A nanobody against a DUF2750 domain-containing protein

The starting design is a nanobody (VHH) that sits across acidic loops and a neighbouring helix of its target, a DUF2750 domain-containing protein from Gammaproteobacteria. All structures and binding outcomes here are computed predictions, not measurements.

Target sequence: MSDTLNDTAQFTPEQRLSYLVKECIANKQVWILTDQDGCVMLNTEDEDCTPVWPSEAFAQAWATGEWSECEPKAIDLKTWHSRWTHGLEDDDVAIAVFPSEDEEGLVISAQEFDFELKTKAKK

Starting design: QLQLVESGGGLVQAGGSLRLSCTASGSYLRMGWFRQGPGKEREFVASILARRGKTYYVDSVKGRFTISRDNAKNTLYLQMNSLKSEDTAVYYCAARNRFDPLDFKHWGKGTRVTVSS

The predicted pose of the binder on its target:
């Protein structure tokens, strides 16, 4: 998607999930932010989660402040399904759906995100 | 940097008990214990999640070992009961403070446990 940062600014949380899933399927990858210790972690009152993005550009745009030393990384969908979903489940880490500078967005389980990716990929 | 300091290892007779401790210098997502016996590769023993305290054990120690924690002291424990000679190993505390599906990134120096008959 060309300059979609402006187009997505008004998305509802549900629209951000739909867009994320669509883009991850189309590009066969999920974008995360990492440093030498691992993924960025966002801790809410109820759960630990890691944010994911539909593209490098969105992940890079979010990497400010305390996260400025982190870098975007693409995880291909095969690796996501076979390793990441299971690891996240084992560590009880949820998915923060496509957060922006001002919004943290939905938080869903790794299983639920994996289900969305698999079911929407079948069309 | 997250630092891990183990203690509690020693010599114990078969059938006996020992409690290992590991104090962490900061917060963690998951902590656990691994061990390496003579001539063997390092193997997983037990782990615990910080938030909800869910525990995991390798089959060979289920019912004999109990992992627990004291959040006030930021300390992990491994209570080892009904010890067997095959439990002889260097026991390592390990932690991850960020999610990474491949690695525990932080390791203690280990504490030796010897089980004699």

Numbering is sequential along each chain, not by an antibody scheme. The binder's Phe99 lies against target Trp84, Gly87, Leu88 and Asp91 and shares a backbone hydrogen bond with Cys39. Beside it, binder Arg98 follows the target loop from Asp35 to Met41. The binder's Arg30 and Arg96 form salt bridges to target Asp91, while its Arg51 and Arg52 pair with target Asp48 and Asp92, respectively. Each candidate is made from the incumbent, the best design so far.

1. L29F/L49I makes the nanobody much less likely to bind, by the model. Both binder leucines rested on target Asp91, and Leu29 also reached target Met41 and Val93. A larger ring or a differently branched side chain may fit poorly here, but there is no reliable pose to inspect. The starting design stays.

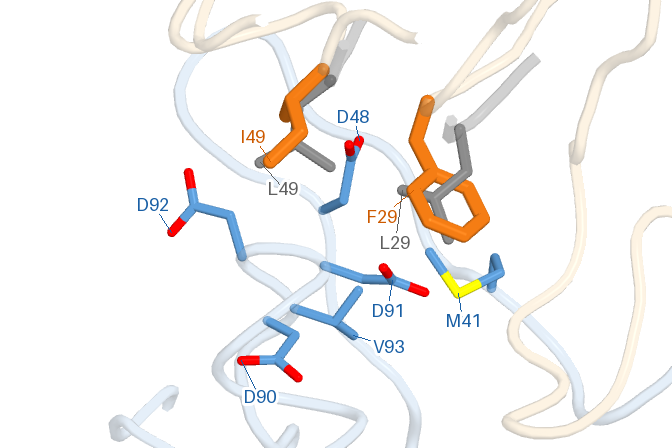
L29F/L49I near target Met41, Asp91 and Val93, with old side chains gray, new ones orange and target residues blue. Throughout, dashed lines are the polar contacts of just the one model drawn; the text counts only contacts that most of the models share.

2. With L29N/F99V, predicted binding is far less likely, and the candidate is dropped. The binder's Leu29 becomes polar, and its Phe99 loses the ring that lay against target Trp84 and Leu88. Either could undermine hydrophobic packing, though the model cannot place this candidate with confidence.

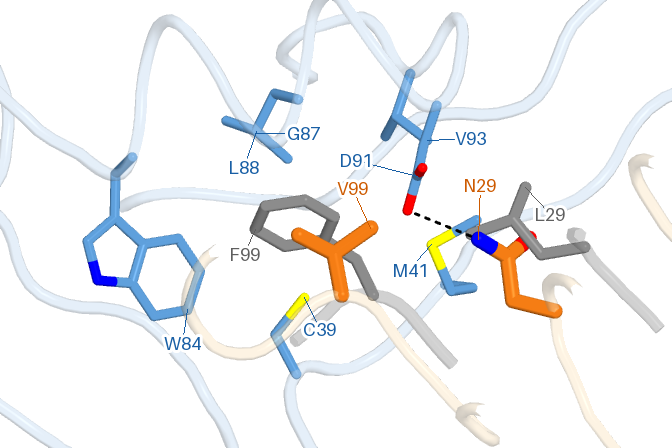
L29N/F99V with target Met41, Trp84, Leu88 and Val93.

3. N97R/D100Y is much more likely to bind, by the model, and becomes the incumbent. Binder Asn97 only grazed the target, and Asp100 had no consistent partner. Now Arg97 forms a salt bridge with target Asp37, while Tyr100 lies against target Gly38 and Trp84 and hydrogen-bonds to Lys73. Between them, binder Arg98 adds a salt bridge to target Asp37 and contact with Trp67, and binder Phe99 reaches target Met41. Two nearly idle positions thus join the interface, although their contributions cannot be separated.

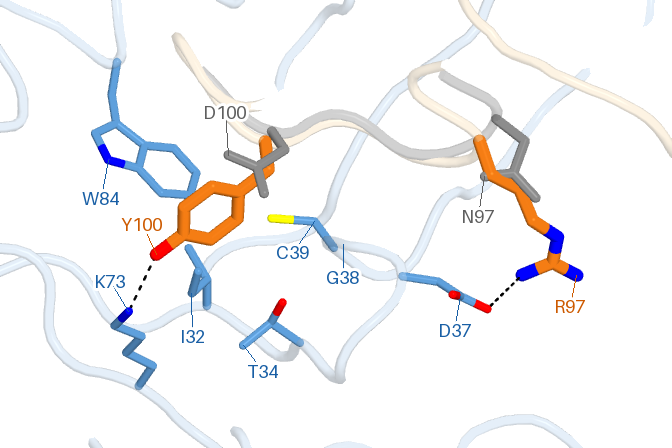
N97R/D100Y with target Asp37, Gly38, Lys73 and Trp84.

4. The model finds L29S/R96G far less likely to bind than the new incumbent. Binder Leu29 touched target Asp91 and Val93, and binder Arg96 paired its charge with that same aspartate. No dependable pose emerges, plausibly because serine and glycine are too small to replace the packing and neither is charged.

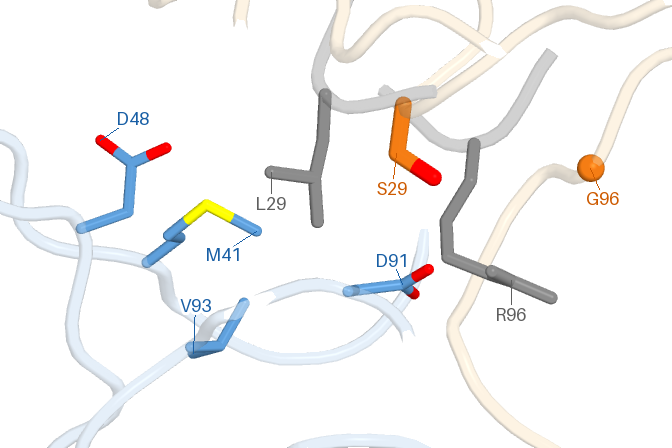
L29S/R96G with target Met41, Asp91 and Val93.

5. F99L/L102W lowers the predicted likelihood of binding and is set aside. Binder Trp102 reaches beyond the old leucine's contact with target Arg83 to Trp84, Gly87 and Asp91. Binder Leu99, however, loses the phenylalanine's contacts with those last three target residues and its backbone hydrogen bond to Cys39. The binder's Arg51 also loses hydrogen bonds, so the added bulk apparently does not compensate.

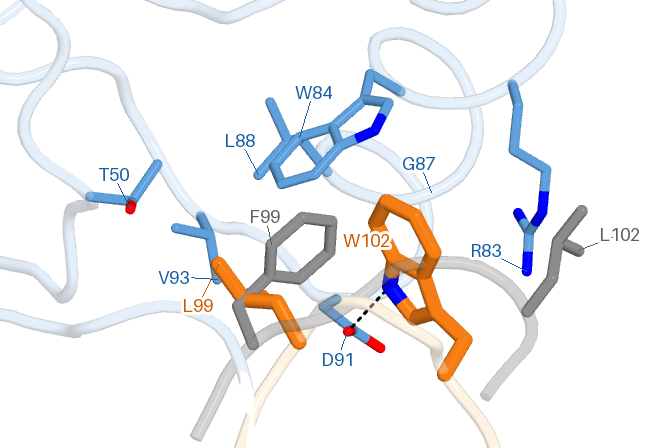
F99L/L102W with target Arg83, Trp84, Gly87 and Asp91.

6. L49K/L102D is less likely to bind in the model, so the incumbent stands. Both mutations exchange packing for salt bridges, binder Lys49 with target Asp92 and binder Asp102 with target Arg83. Elsewhere, binder Arg98 loses its bridge to target Asp37, and binder Arg51 its hydrogen bond to target Glu47. New charge pairs may not repay such losses and the cost of shedding water.

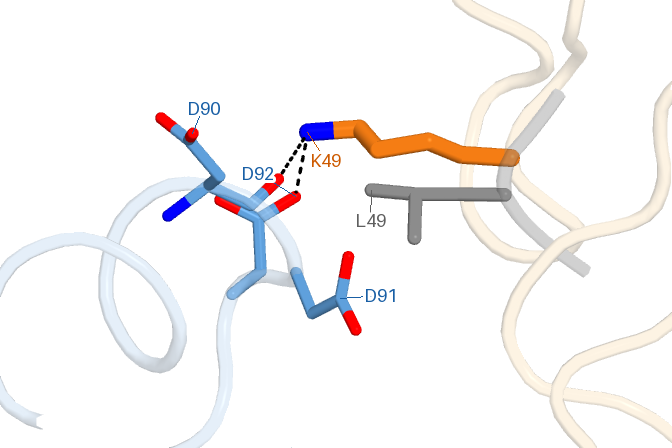
L49K with target Asp90, Asp91 and Asp92.

7. For R97Y/R98H, the computed likelihood of binding falls sharply. Both binder arginines paired with target Asp37, and Arg98 also engaged target Asp35 and the backbone of Gly38 and Cys39. Tyrosine and a mostly neutral histidine probably leave this acidic loop without a countercharge. The candidate has no convincing pose and is discarded.

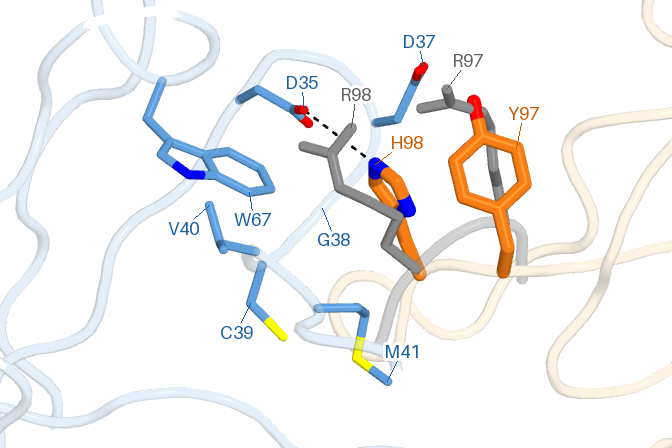
R97Y/R98H with target Asp35, Asp37, Cys39 and Trp67.

8. P101I/K105T comes out less likely to bind, by the model, and is not kept. Binder Ile101 retains the proline's contact with target Trp84 and adds Arg83, while binder position 105 remains peripheral. The losses appear at binder Arg51, Arg98 and Phe99. Proline restricts the backbone, so its removal may unsettle the binding loop, but this pair does not isolate that effect.

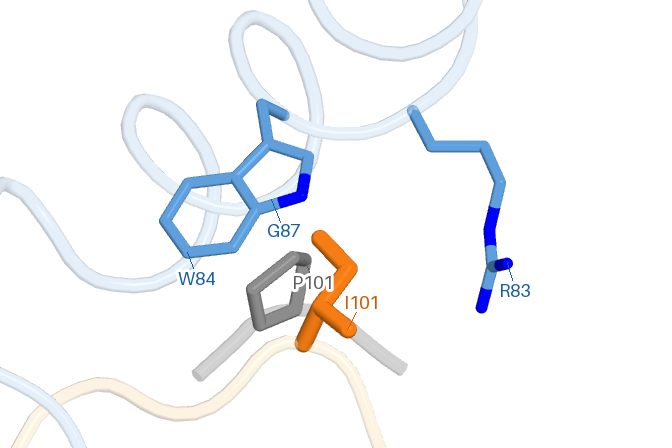
P101I with target Arg83, Trp84 and Gly87.

9. R98Q/F99Y leaves the design far less likely to bind, according to the model. Glutamine cannot reproduce binder Arg98's salt bridges to target Asp35 and Asp37. Tyrosine adds a hydroxyl to a ring that sat among target Met41, Leu88 and Val93. Either could be costly, and without a trustworthy pose neither explanation can be checked.

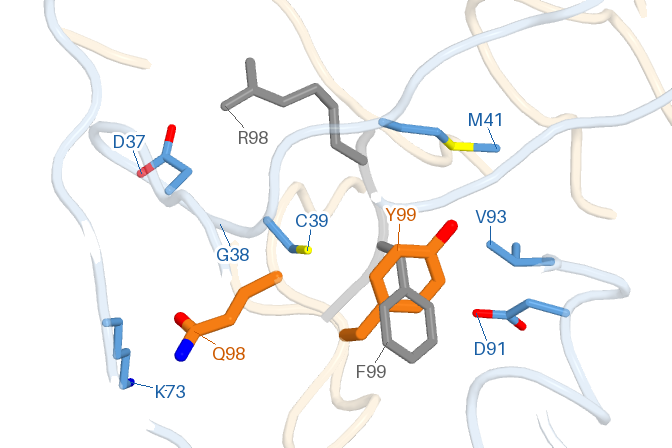
R98Q/F99Y with target Asp37, Cys39, Met41 and Val93.

10. After A50W/R98G, predicted binding is much less likely, and the placement is uncertain. Binder Ala50 had no lasting target contact, whereas Arg98 lay along the target's Asp37 loop and against Trp67. Removing that side chain is the obvious suspect, although the new tryptophan could cause crowding of its own.

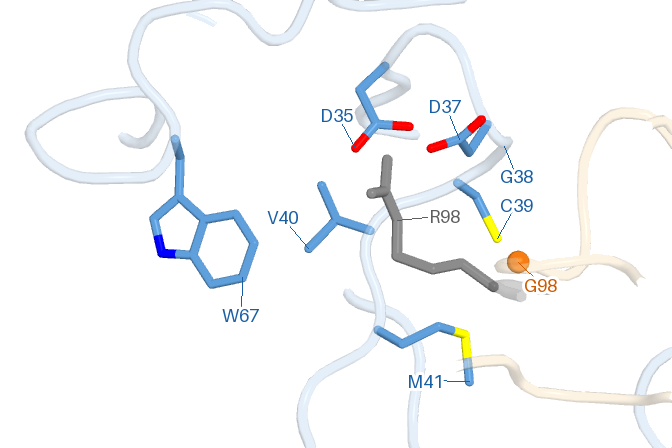
R98G with target Asp35, Asp37, Met41 and Trp67.

11. The model rates R51N/R98Y far less likely to bind. Binder Arg51 held target Asp48 and the backbone of Thr44, Glu45 and Glu47, while binder Arg98 held target Asp35 and Asp37. Withdrawing positive charge from both acidic patches may explain why no clear binding arrangement is found.

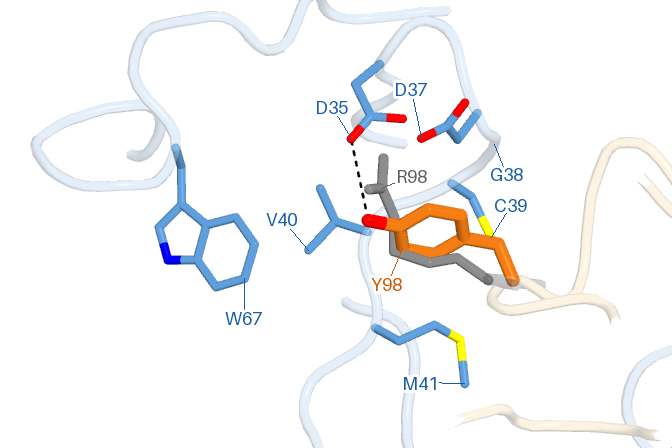
R98Y with target Asp35, Asp37, Gly38 and Trp67.

12. R98I/F99T brings a large drop in the modelled likelihood of binding. The binder's arginine and phenylalanine together spanned the target from Asp35 to the Trp84 helix. Short, beta-branched replacements presumably lack the reach as well as the charge, though the pose is too uncertain to show it.

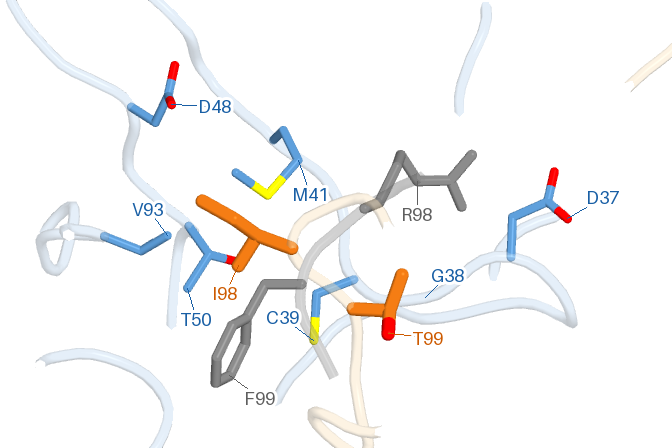
R98I/F99T laid onto the incumbent's pose, with target Asp37, Cys39, Met41 and Val93.

13. F99V/K105Y is less likely to bind, by the model. Binder Val99 still touches target Trp84, Leu88 and Val93, but loses Met41, Gly87, Asp91 and the backbone hydrogen bond to Cys39. Binder Tyr105 finds no regular partner where lysine had only brushed the target. Leucine at binder position 99 lost the same hydrogen bond, suggesting that the phenyl ring helps seat the backbone.

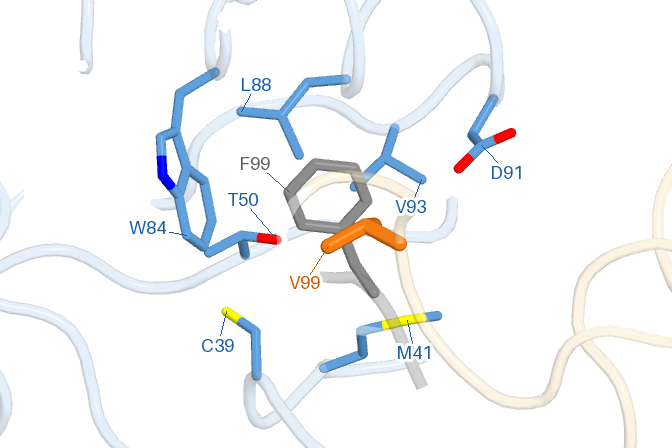
F99V with target Cys39, Trp84, Leu88 and Val93.

14. With R98E/F99S, binding is predicted to be far less likely, and candidate 3 remains the incumbent. Glutamate puts a negative charge where binder Arg98 faced target Asp35 and Asp37, and serine removes the neighbouring hydrophobic ring. Repulsion and lost packing are reasonable inferences, but no credible pose is available.

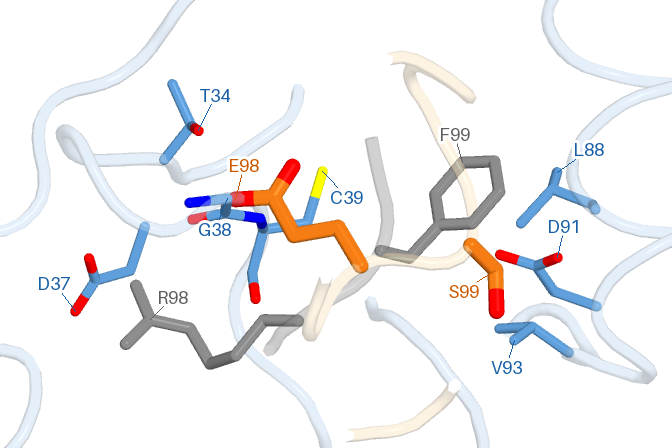
R98E/F99S laid onto the incumbent's pose, with target Asp37, Cys39, Leu88 and Val93.

15. L102G/K105T is more likely to bind, by the model, and both mutations are carried forward. Binder Leu102 rested on target Arg83, which glycine scarcely reaches, and binder Thr105 remains marginal, like the lysine before it. Binder Arg98 gains a backbone hydrogen bond with target Asp37, while binder His106 loses its bond to that aspartate. Glycine may let the loop settle differently, but the contacts do not clearly explain the gain.

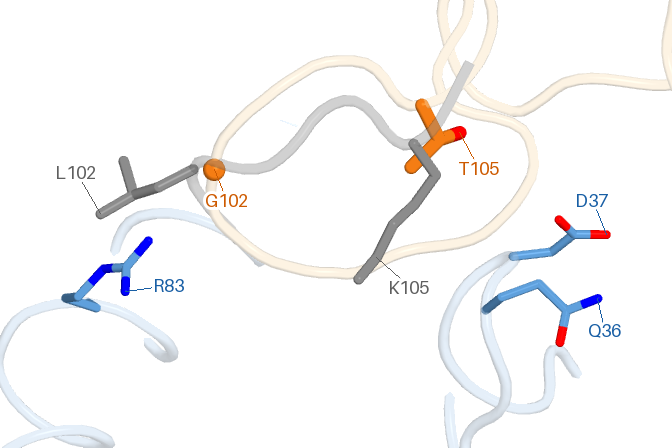
L102G/K105T with target Gln36, Asp37 and Arg83.

16. Y56A/D103E raises the predicted likelihood of binding, giving a new incumbent. Binder Tyr56's hydrogen bond to the backbone of target Asp90 disappears, but binder Lys54 now bonds there and forms a salt bridge with target Asp92. Removing the ring perhaps makes room for the lysine. Binder position 103 has no persistent target contact either way, though it could contribute indirectly.

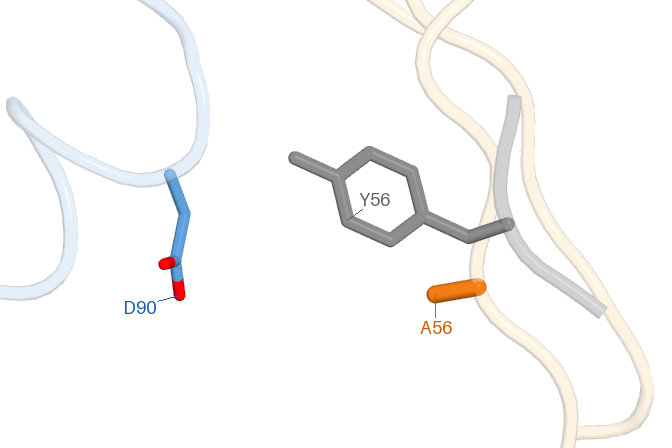
Y56A with target Asp90.

17. Y100D/E103D makes binding less likely in the model and is not adopted. Both mutations restore starting residues. Binder Asp100 loses the tyrosine's hydrogen bond to target Lys73 and its packing against Trp84, and the binder's Arg98, Phe99 and Pro101 also lose contacts. Since binder position 103 remains unengaged, the tyrosine is the likelier cause, although it is not tested alone.

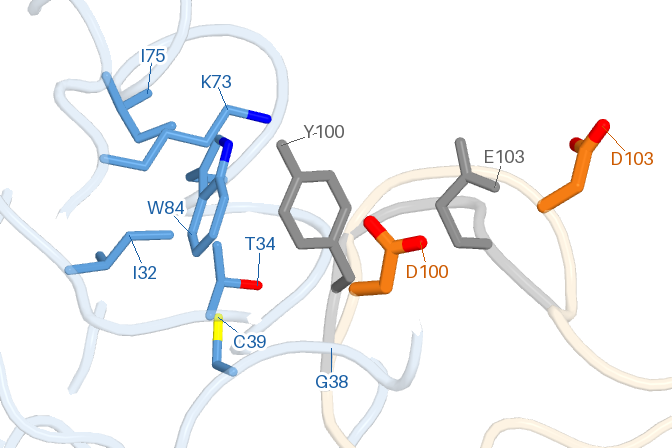
Y100D/E103D with target Gly38, Lys73 and Trp84.

The best design overall is candidate 16, carrying Y56A/N97R/D100Y/L102G/D103E/K105T. By the model, it is far more likely to bind than the starting design, and its interface is predicted with confidence.

Final design: QLQLVESGGGLVQAGGSLRLSCTASGSYLRMGWFRQGPGKEREFVASILARRGKTAYVDSVKGRFTISRDNAKNTLYLQMNSLKSEDTAVYYCAARRRFYPGEFTHWGKGTRVTVSS

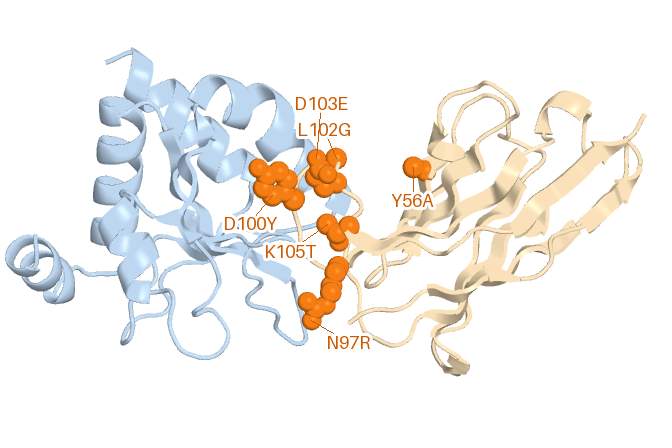
The whole final complex, with the target pale blue, the binder pale orange and side chains that differ from the start as orange spheres.

The predictions favor a hydrophobic centre surrounded by positive charge. At the centre, binder Phe99 fits among target Met41, Trp84, Leu88 and Val93, with its backbone bonded to Cys39. The binder's Tyr100 and Pro101 extend the packing over target Trp84, and the tyrosine also hydrogen-bonds to target Lys73. Around them, long basic side chains meet the acidic patches: binder Arg97 and Arg98 at the target's Asp35–Asp37 stretch, binder Arg51 at target Asp48, binder Arg30 and Arg96 at target Asp91, and binder Lys54 at target Asp92. The favored binder also keeps its leucines at 29 and 49 and has small residues at 56 and 102.

The predictions argue most consistently against replacing binder Arg98 or Phe99. Every candidate that does so fares worse, even with a similar side chain, although each carries a second mutation. They also disfavor added bulk or new salt bridges at the edge when these come with the loss of contacts made by the binder's Arg51, Arg98 or Phe99.